Side-chain substitutions in a nanobody designed against a Sphingomonadales toxin

The target was a toxin from Sphingomonadales, with the sequence: MELLPGAIADLDSIYAYSVEQWGVEQAEVYLRALNARMQGLRRFPALGTAQDALHPGLRRIGEGSHSIYYLVRENTVLVVRVLHDRMDTKRARFTLQQPGLAYRAEI

The starting nanobody, numbered sequentially along its chain, was: QLQLVESGGGLVQAGGSMRLSCAASGTIDSRVMGWHRQAPGKQRELVAKIKLRYASYDDSVKGRFTISRDNTKNTVYLQMNSLKVEDTAVYYCAADDLFTGEVEYWGQGTQVTVSS

All structures and effects described here were computed by structure prediction, and none was measured in an assay.

The first mutant, K51S, was predicted to bind far worse than the starting nanobody, which remained the parent sequence, the best design so far and the basis of the next mutant. In the parent, K51 of the binder's CDR2 loop lay against Y15 of the target and formed a salt bridge with target E28. Lysine suits such a site because its methylene chain can rest on an aromatic ring while its charged tip reaches a carboxylate. Serine is short and neutral, so it probably gave up both roles, although the mutant could not be placed reliably on the target.

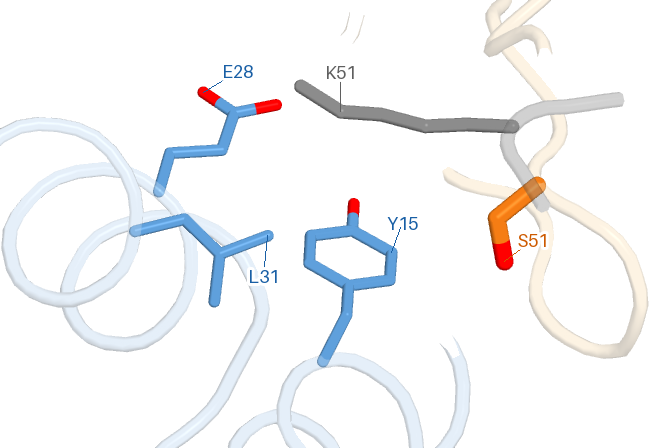
The binder substitution K51S, with the old side chain in gray, the new one in orange and target residues Y15, E28 and L31 in blue. Here and below, any dashes link polar atoms that lie close in one sampled model; a bond that most other predictions lack is treated as absent in the text.

Carrying R53I, the binder was impaired in predicted binding relative to the parent sequence. R53, also in CDR2, packed against the helical target residues D12 and A16, and held D12 through both a salt bridge and a backbone hydrogen bond. The modelled position of the mutant was uncertain. Isoleucine could in principle cover the small nonpolar A16, but it offers no charge to an aspartate, which may explain the decline. Arginine was retained.

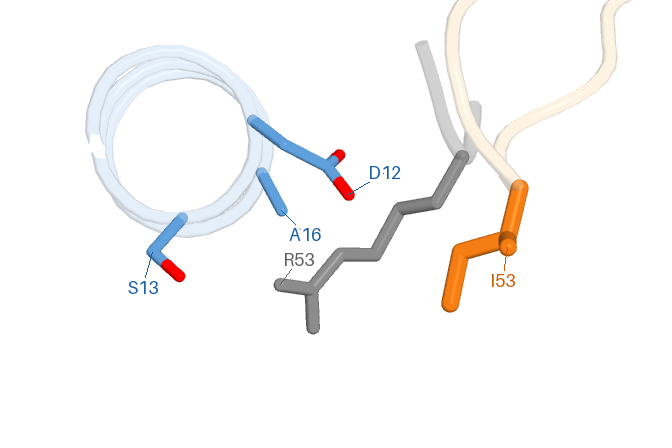
R53I superimposed on the parent's pose, with target residues D12, S13 and A16.

Predicted binding of the target after K51F deteriorated, and the substitution was not kept. A phenyl ring might plausibly have replaced the lysine's packing on target Y15, but no dependable complex emerged to support this. The salt bridge was necessarily forfeited, and a nonpolar ring would be a poor neighbor for the charge of target E28.

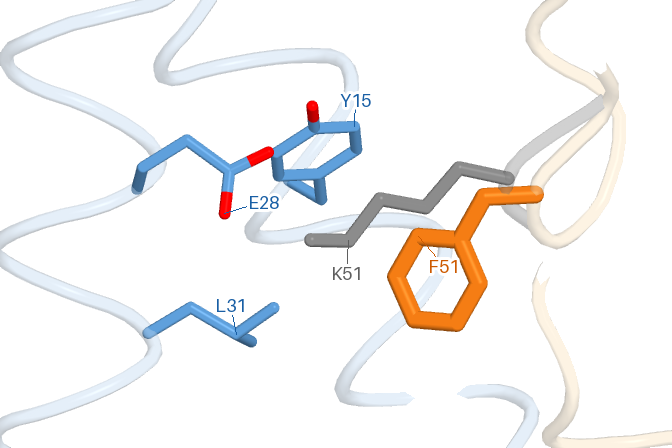
K51F overlaid on the parent's pose, beside target residues Y15, E28 and L31.

Given K51Y, the model expected diminished binding, so the parent sequence stood. Tyrosine combines a ring that could meet target Y15 with a hydroxyl that could donate a hydrogen bond to target E28, yet the prediction did not settle on a bound arrangement. A neutral donor on a rigid ring was apparently no substitute for a positive charge on a flexible chain.

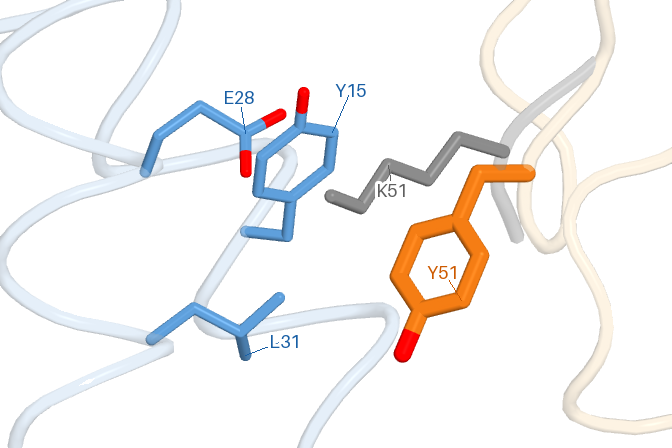
K51Y placed on the parent's pose, with target residues Y15, E28 and L31.

When R53P was introduced into the parent sequence, predicted binding was greatly weakened, and the mutant was set aside. Its contacts could not be assigned with confidence. Like isoleucine, proline removes the charge that paired with target D12, but it also lacks an amide hydrogen and restricts the main chain. It may therefore have disturbed the backbone hydrogen bond to D12 and the shape of CDR2 as well, which would account for a larger loss than with R53I.

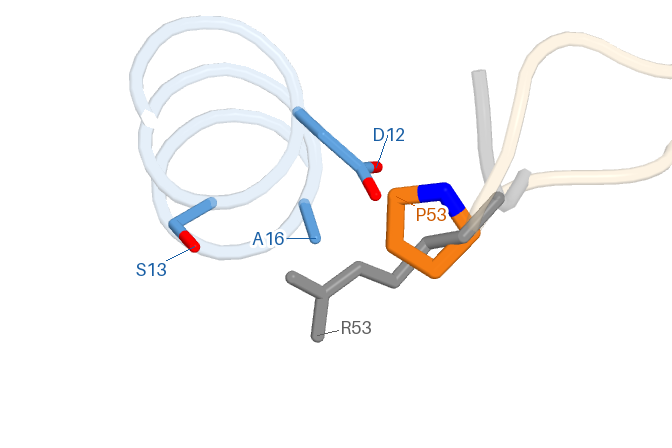
R53P superimposed on the parent's pose, near target residues D12, S13 and A16.

It seemed that S30G, when placed in the parent sequence, was favorable to predicted binding, and this mutant became the new parent. Position 30 lies in the binder's CDR1, where serine only grazed target I8 and glycine did the same. The contacts thus did not explain the gain. Glycine takes up less room and permits backbone angles that other residues disfavor, so it may have let the loop sit more comfortably beside the target helix.

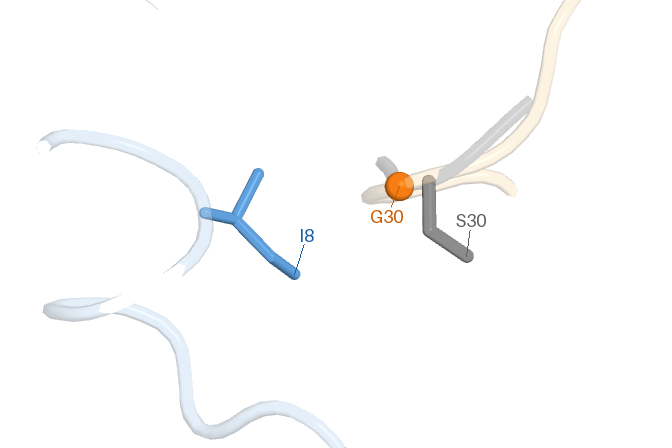
S30G in the binder, next to target residue I8.

The L98I mutant, compared with this G30 parent, was computed to be far worse and was discarded. L98 in the binder's CDR3 had made only marginal contact with target L3 and L31, and the isoleucine variant had no well-defined placement. Such light contact hardly accounted for so large an effect. Since isoleucine moves the side-chain branch next to the backbone, it may have altered the loop that presented the neighboring binder residue F99 to the target.

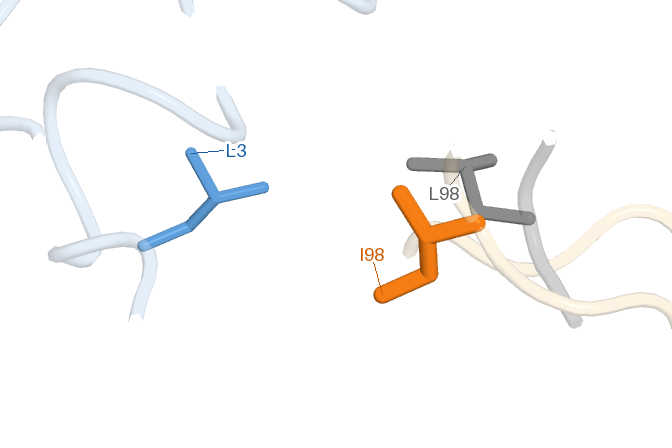
L98I in the binder, with target residue L3.

Carrying Y54F, the binder was improved in predicted binding, and the substitution joined S30G in the parent sequence. The CDR2 tyrosine had rested on target Y15 and V19, whereas the phenylalanine rested on Y15 and A16. Elsewhere, binder F99 gained a contact with target L11. Target residues 15, 16 and 19 form a largely nonpolar patch on one side of a helix, and removing the hydroxyl probably let the ring settle there without the cost of burying a polar group.

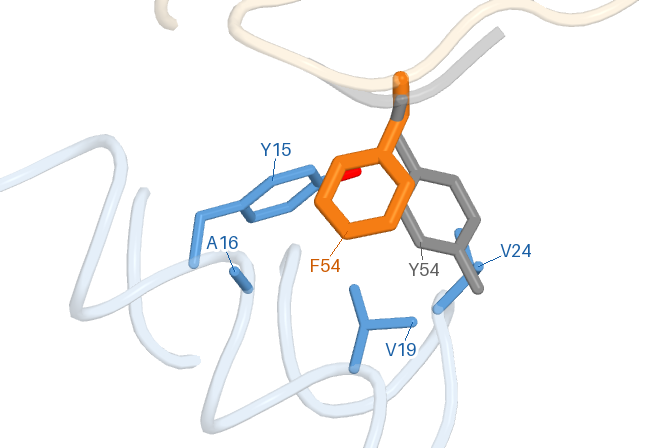
Y54F in the binder, with target residues Y15, A16, V19 and V24.

Modelled binding after K51N deteriorated sharply, and lysine was again retained. The mutant yielded no trustworthy complex in which to inspect the asparagine. Its amide can form hydrogen bonds, but the side chain is uncharged and probably too short to lie along target Y15 and still reach target E28. As with serine, polarity alone appeared insufficient.

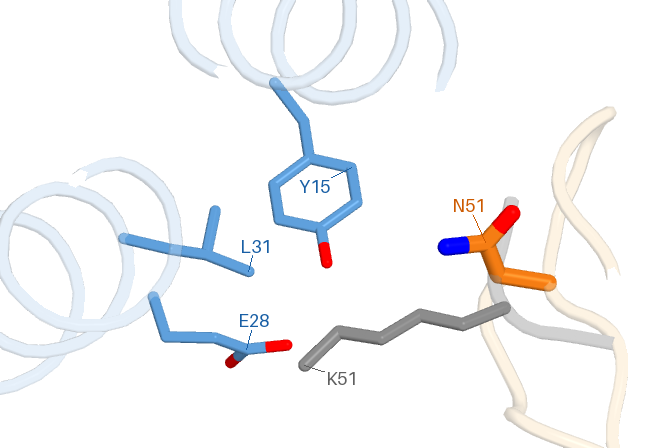
K51N overlaid on the parent's pose, with target residues Y15, E28 and L31.

Given V32I, the model expected essentially unaltered binding. Neither valine nor isoleucine at this CDR1 position made a persistent contact with the target. An extra methylene group on an already branched, nonpolar side chain was evidently tolerated, but it brought no clear advantage and was not carried forward.

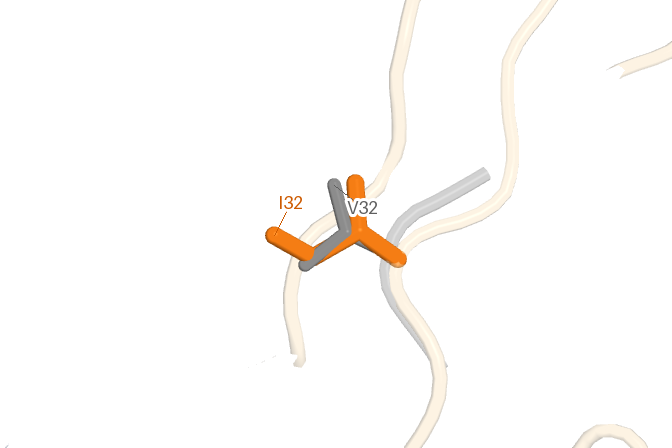
V32I in the binder, with no target residue close enough to be drawn.

When V103I was introduced into the parent sequence, predicted binding was left about the same, and valine stayed. This binder residue in CDR3 had no stable contact with the target before or after the substitution. The result was consistent with a conservative change at a site outside the binding surface.

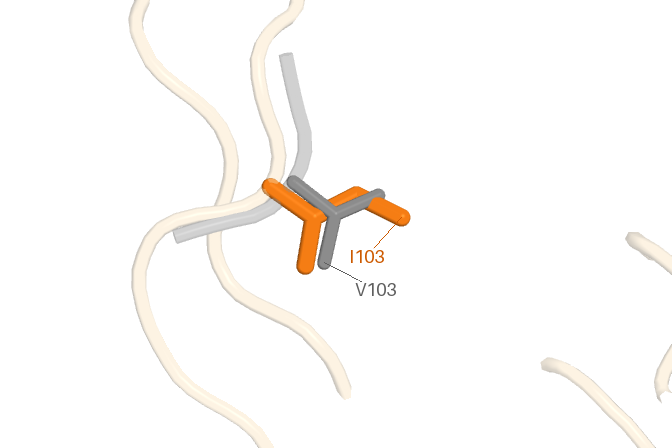
V103I in the binder, with no target residue near enough to appear.

F99I, when placed in the parent sequence, seemed strongly unfavorable to predicted binding and was rejected. In the parent, F99 of CDR3 nestled among target L3, L11, L31, N35 and M38, a mostly hydrophobic pocket assembled from helical residues and the loop residue L3. With isoleucine, the binder's position became uncertain. Isoleucine is also hydrophobic, but it is shorter and lacks a flat face, which suggested that the pocket needed the reach and shape of the ring.

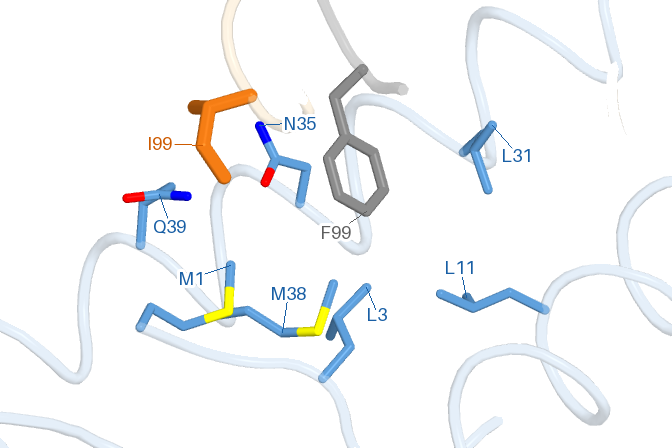
F99I superimposed on the parent's pose, among target residues including L3, L11, L31, N35 and M38.

The F54W mutant was predicted to be far worse than the parent sequence, which kept its phenylalanine. F54 had packed against target Y15 and A16, and no reliable contacts could be drawn for tryptophan. The larger indole may not have fitted against the helix without displacing the rest of CDR2. Of the aromatic residues compared here, the smallest and least polar fared best.

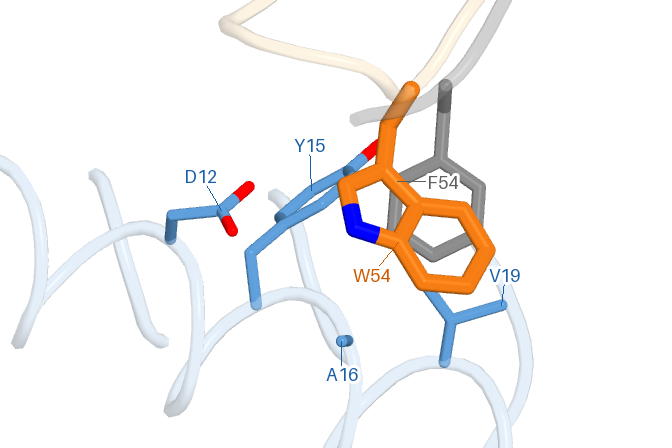
F54W in the binder, with target residues D12, Y15, A16 and V19.

Carrying L52R, the binder was severely impaired in computed binding, so leucine was kept. L52 in CDR2 had lain against target D12 and Y15, while the mutant lacked a convincing bound orientation. Arginine might seem a natural partner for D12, but binder R53 already paired with that aspartate. A long cation between binder K51 and R53 probably crowded like charges together and sacrificed the compact packing of leucine.

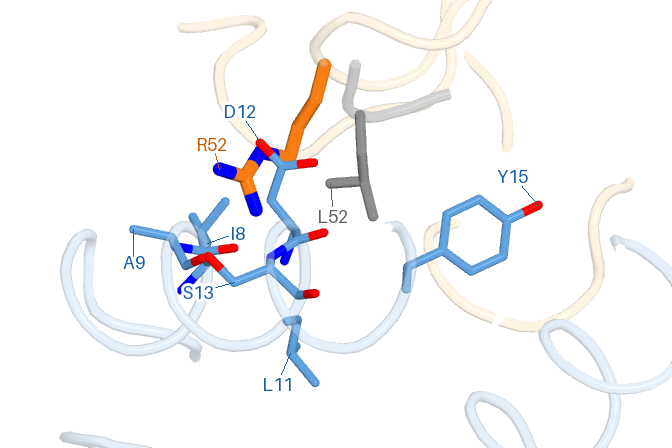
L52R placed on the parent's pose, with target residues including I8, L11, D12 and Y15.

Predicted binding of the target after D96A improved, and this substitution was added to the parent sequence alongside S30G and Y54F. Neither aspartate nor alanine at this CDR3 position touched the target consistently, so the contacts offered no explanation. The effect may have been indirect, for example through removal of an awkwardly placed charge at the base of the loop bearing F99.

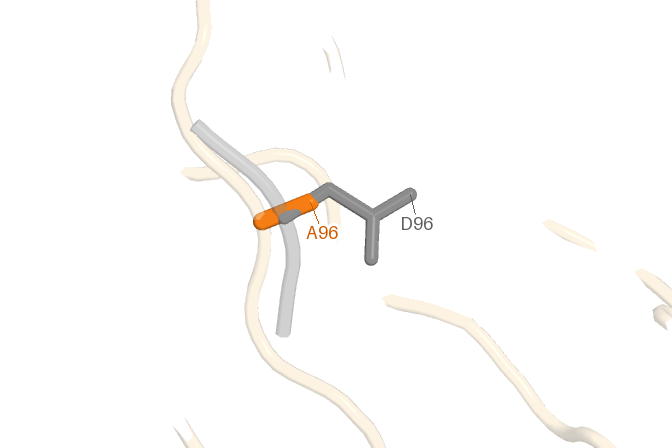
D96A in the binder, with no target residue within drawing distance.

Given G30F, the model expected greatly diminished binding, and glycine was retained. Binder G30 had only brushed target I8. Although a phenyl ring could in principle pack well on an isoleucine, this mutant was not positioned with any certainty. The order of preference, glycine over serine and far above phenylalanine, suggested that the site had little spare room or benefited from a flexible backbone.

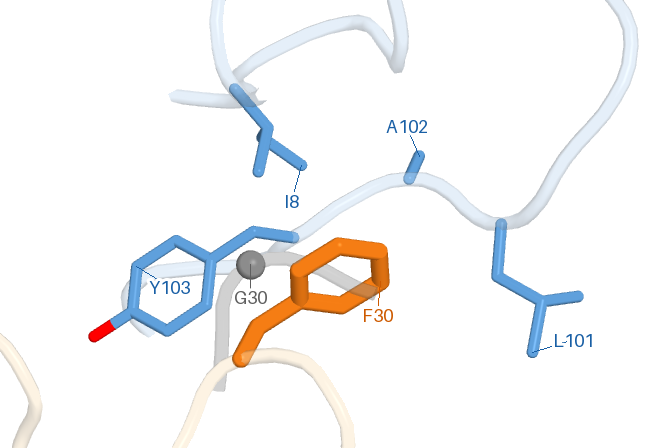
G30F in the binder, with target residues I8, L101, A102 and Y103.

When K51H was introduced into the parent sequence, predicted binding was much weakened, and the parent was left as it was. The lysine's packing on target Y15 and its salt bridge with target E28 had no reliably modelled counterpart in the mutant. Histidine is shorter than lysine and mostly uncharged at neutral pH. All the replacements at this position thus lacked a dependable positive charge, and phenylalanine and tyrosine may have cost less because their larger rings could preserve some packing.

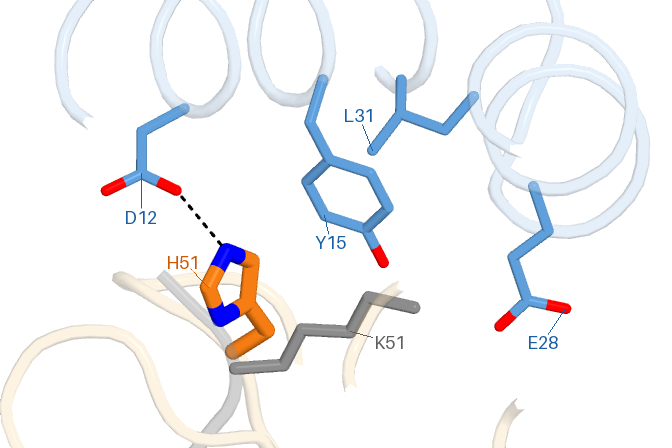
K51H overlaid on the parent's pose, with target residues D12, Y15, E28 and L31.

The highest-ranked design in the series carried S30G+Y54F+D96A and was predicted to bind far better than the starting nanobody. Its sequence was: QLQLVESGGGLVQAGGSMRLSCAASGTIDGRVMGWHRQAPGKQRELVAKIKLRFASYDDSVKGRFTISRDNTKNTVYLQMNSLKVEDTAVYYCAAADLFTGEVEYWGQGTQVTVSS

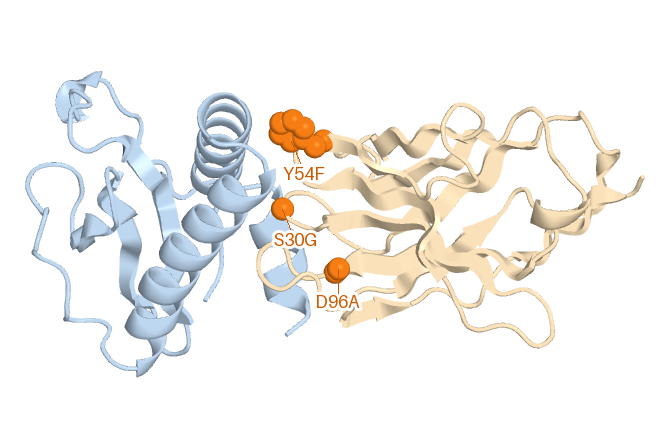
The whole final complex, with the target in pale blue, the binder in pale orange and the side chains that differ from the start as orange spheres.

In this confidently modelled complex, the interface was carried by binder residues 51 to 54 in CDR2 and by F99 in CDR3, with binder D29 also resting on target I8. The predictions favored a long, positively charged lysine at 51 to span target Y15 and E28, a compact nonpolar leucine at 52 against target D12 and Y15, and an arginine at 53 to pair with target D12 and cover A16. They also favored plain phenyl rings at 54, which here met target Y15, A16 and V19, and at 99, in the pocket formed by target L3, L11, L31, N35 and M38.

Around this core, the predictions preferred glycine at binder position 30, alanine at 96 and leucine at 98, for reasons the contacts did not reveal, and were indifferent between valine and isoleucine at 32 and 103. They argued against removing the charge at 51 or 53, placing arginine at 52 or proline at 53, adding bulk at 30 or 54, and treating isoleucine as an equivalent hydrophobic residue at 98 or 99.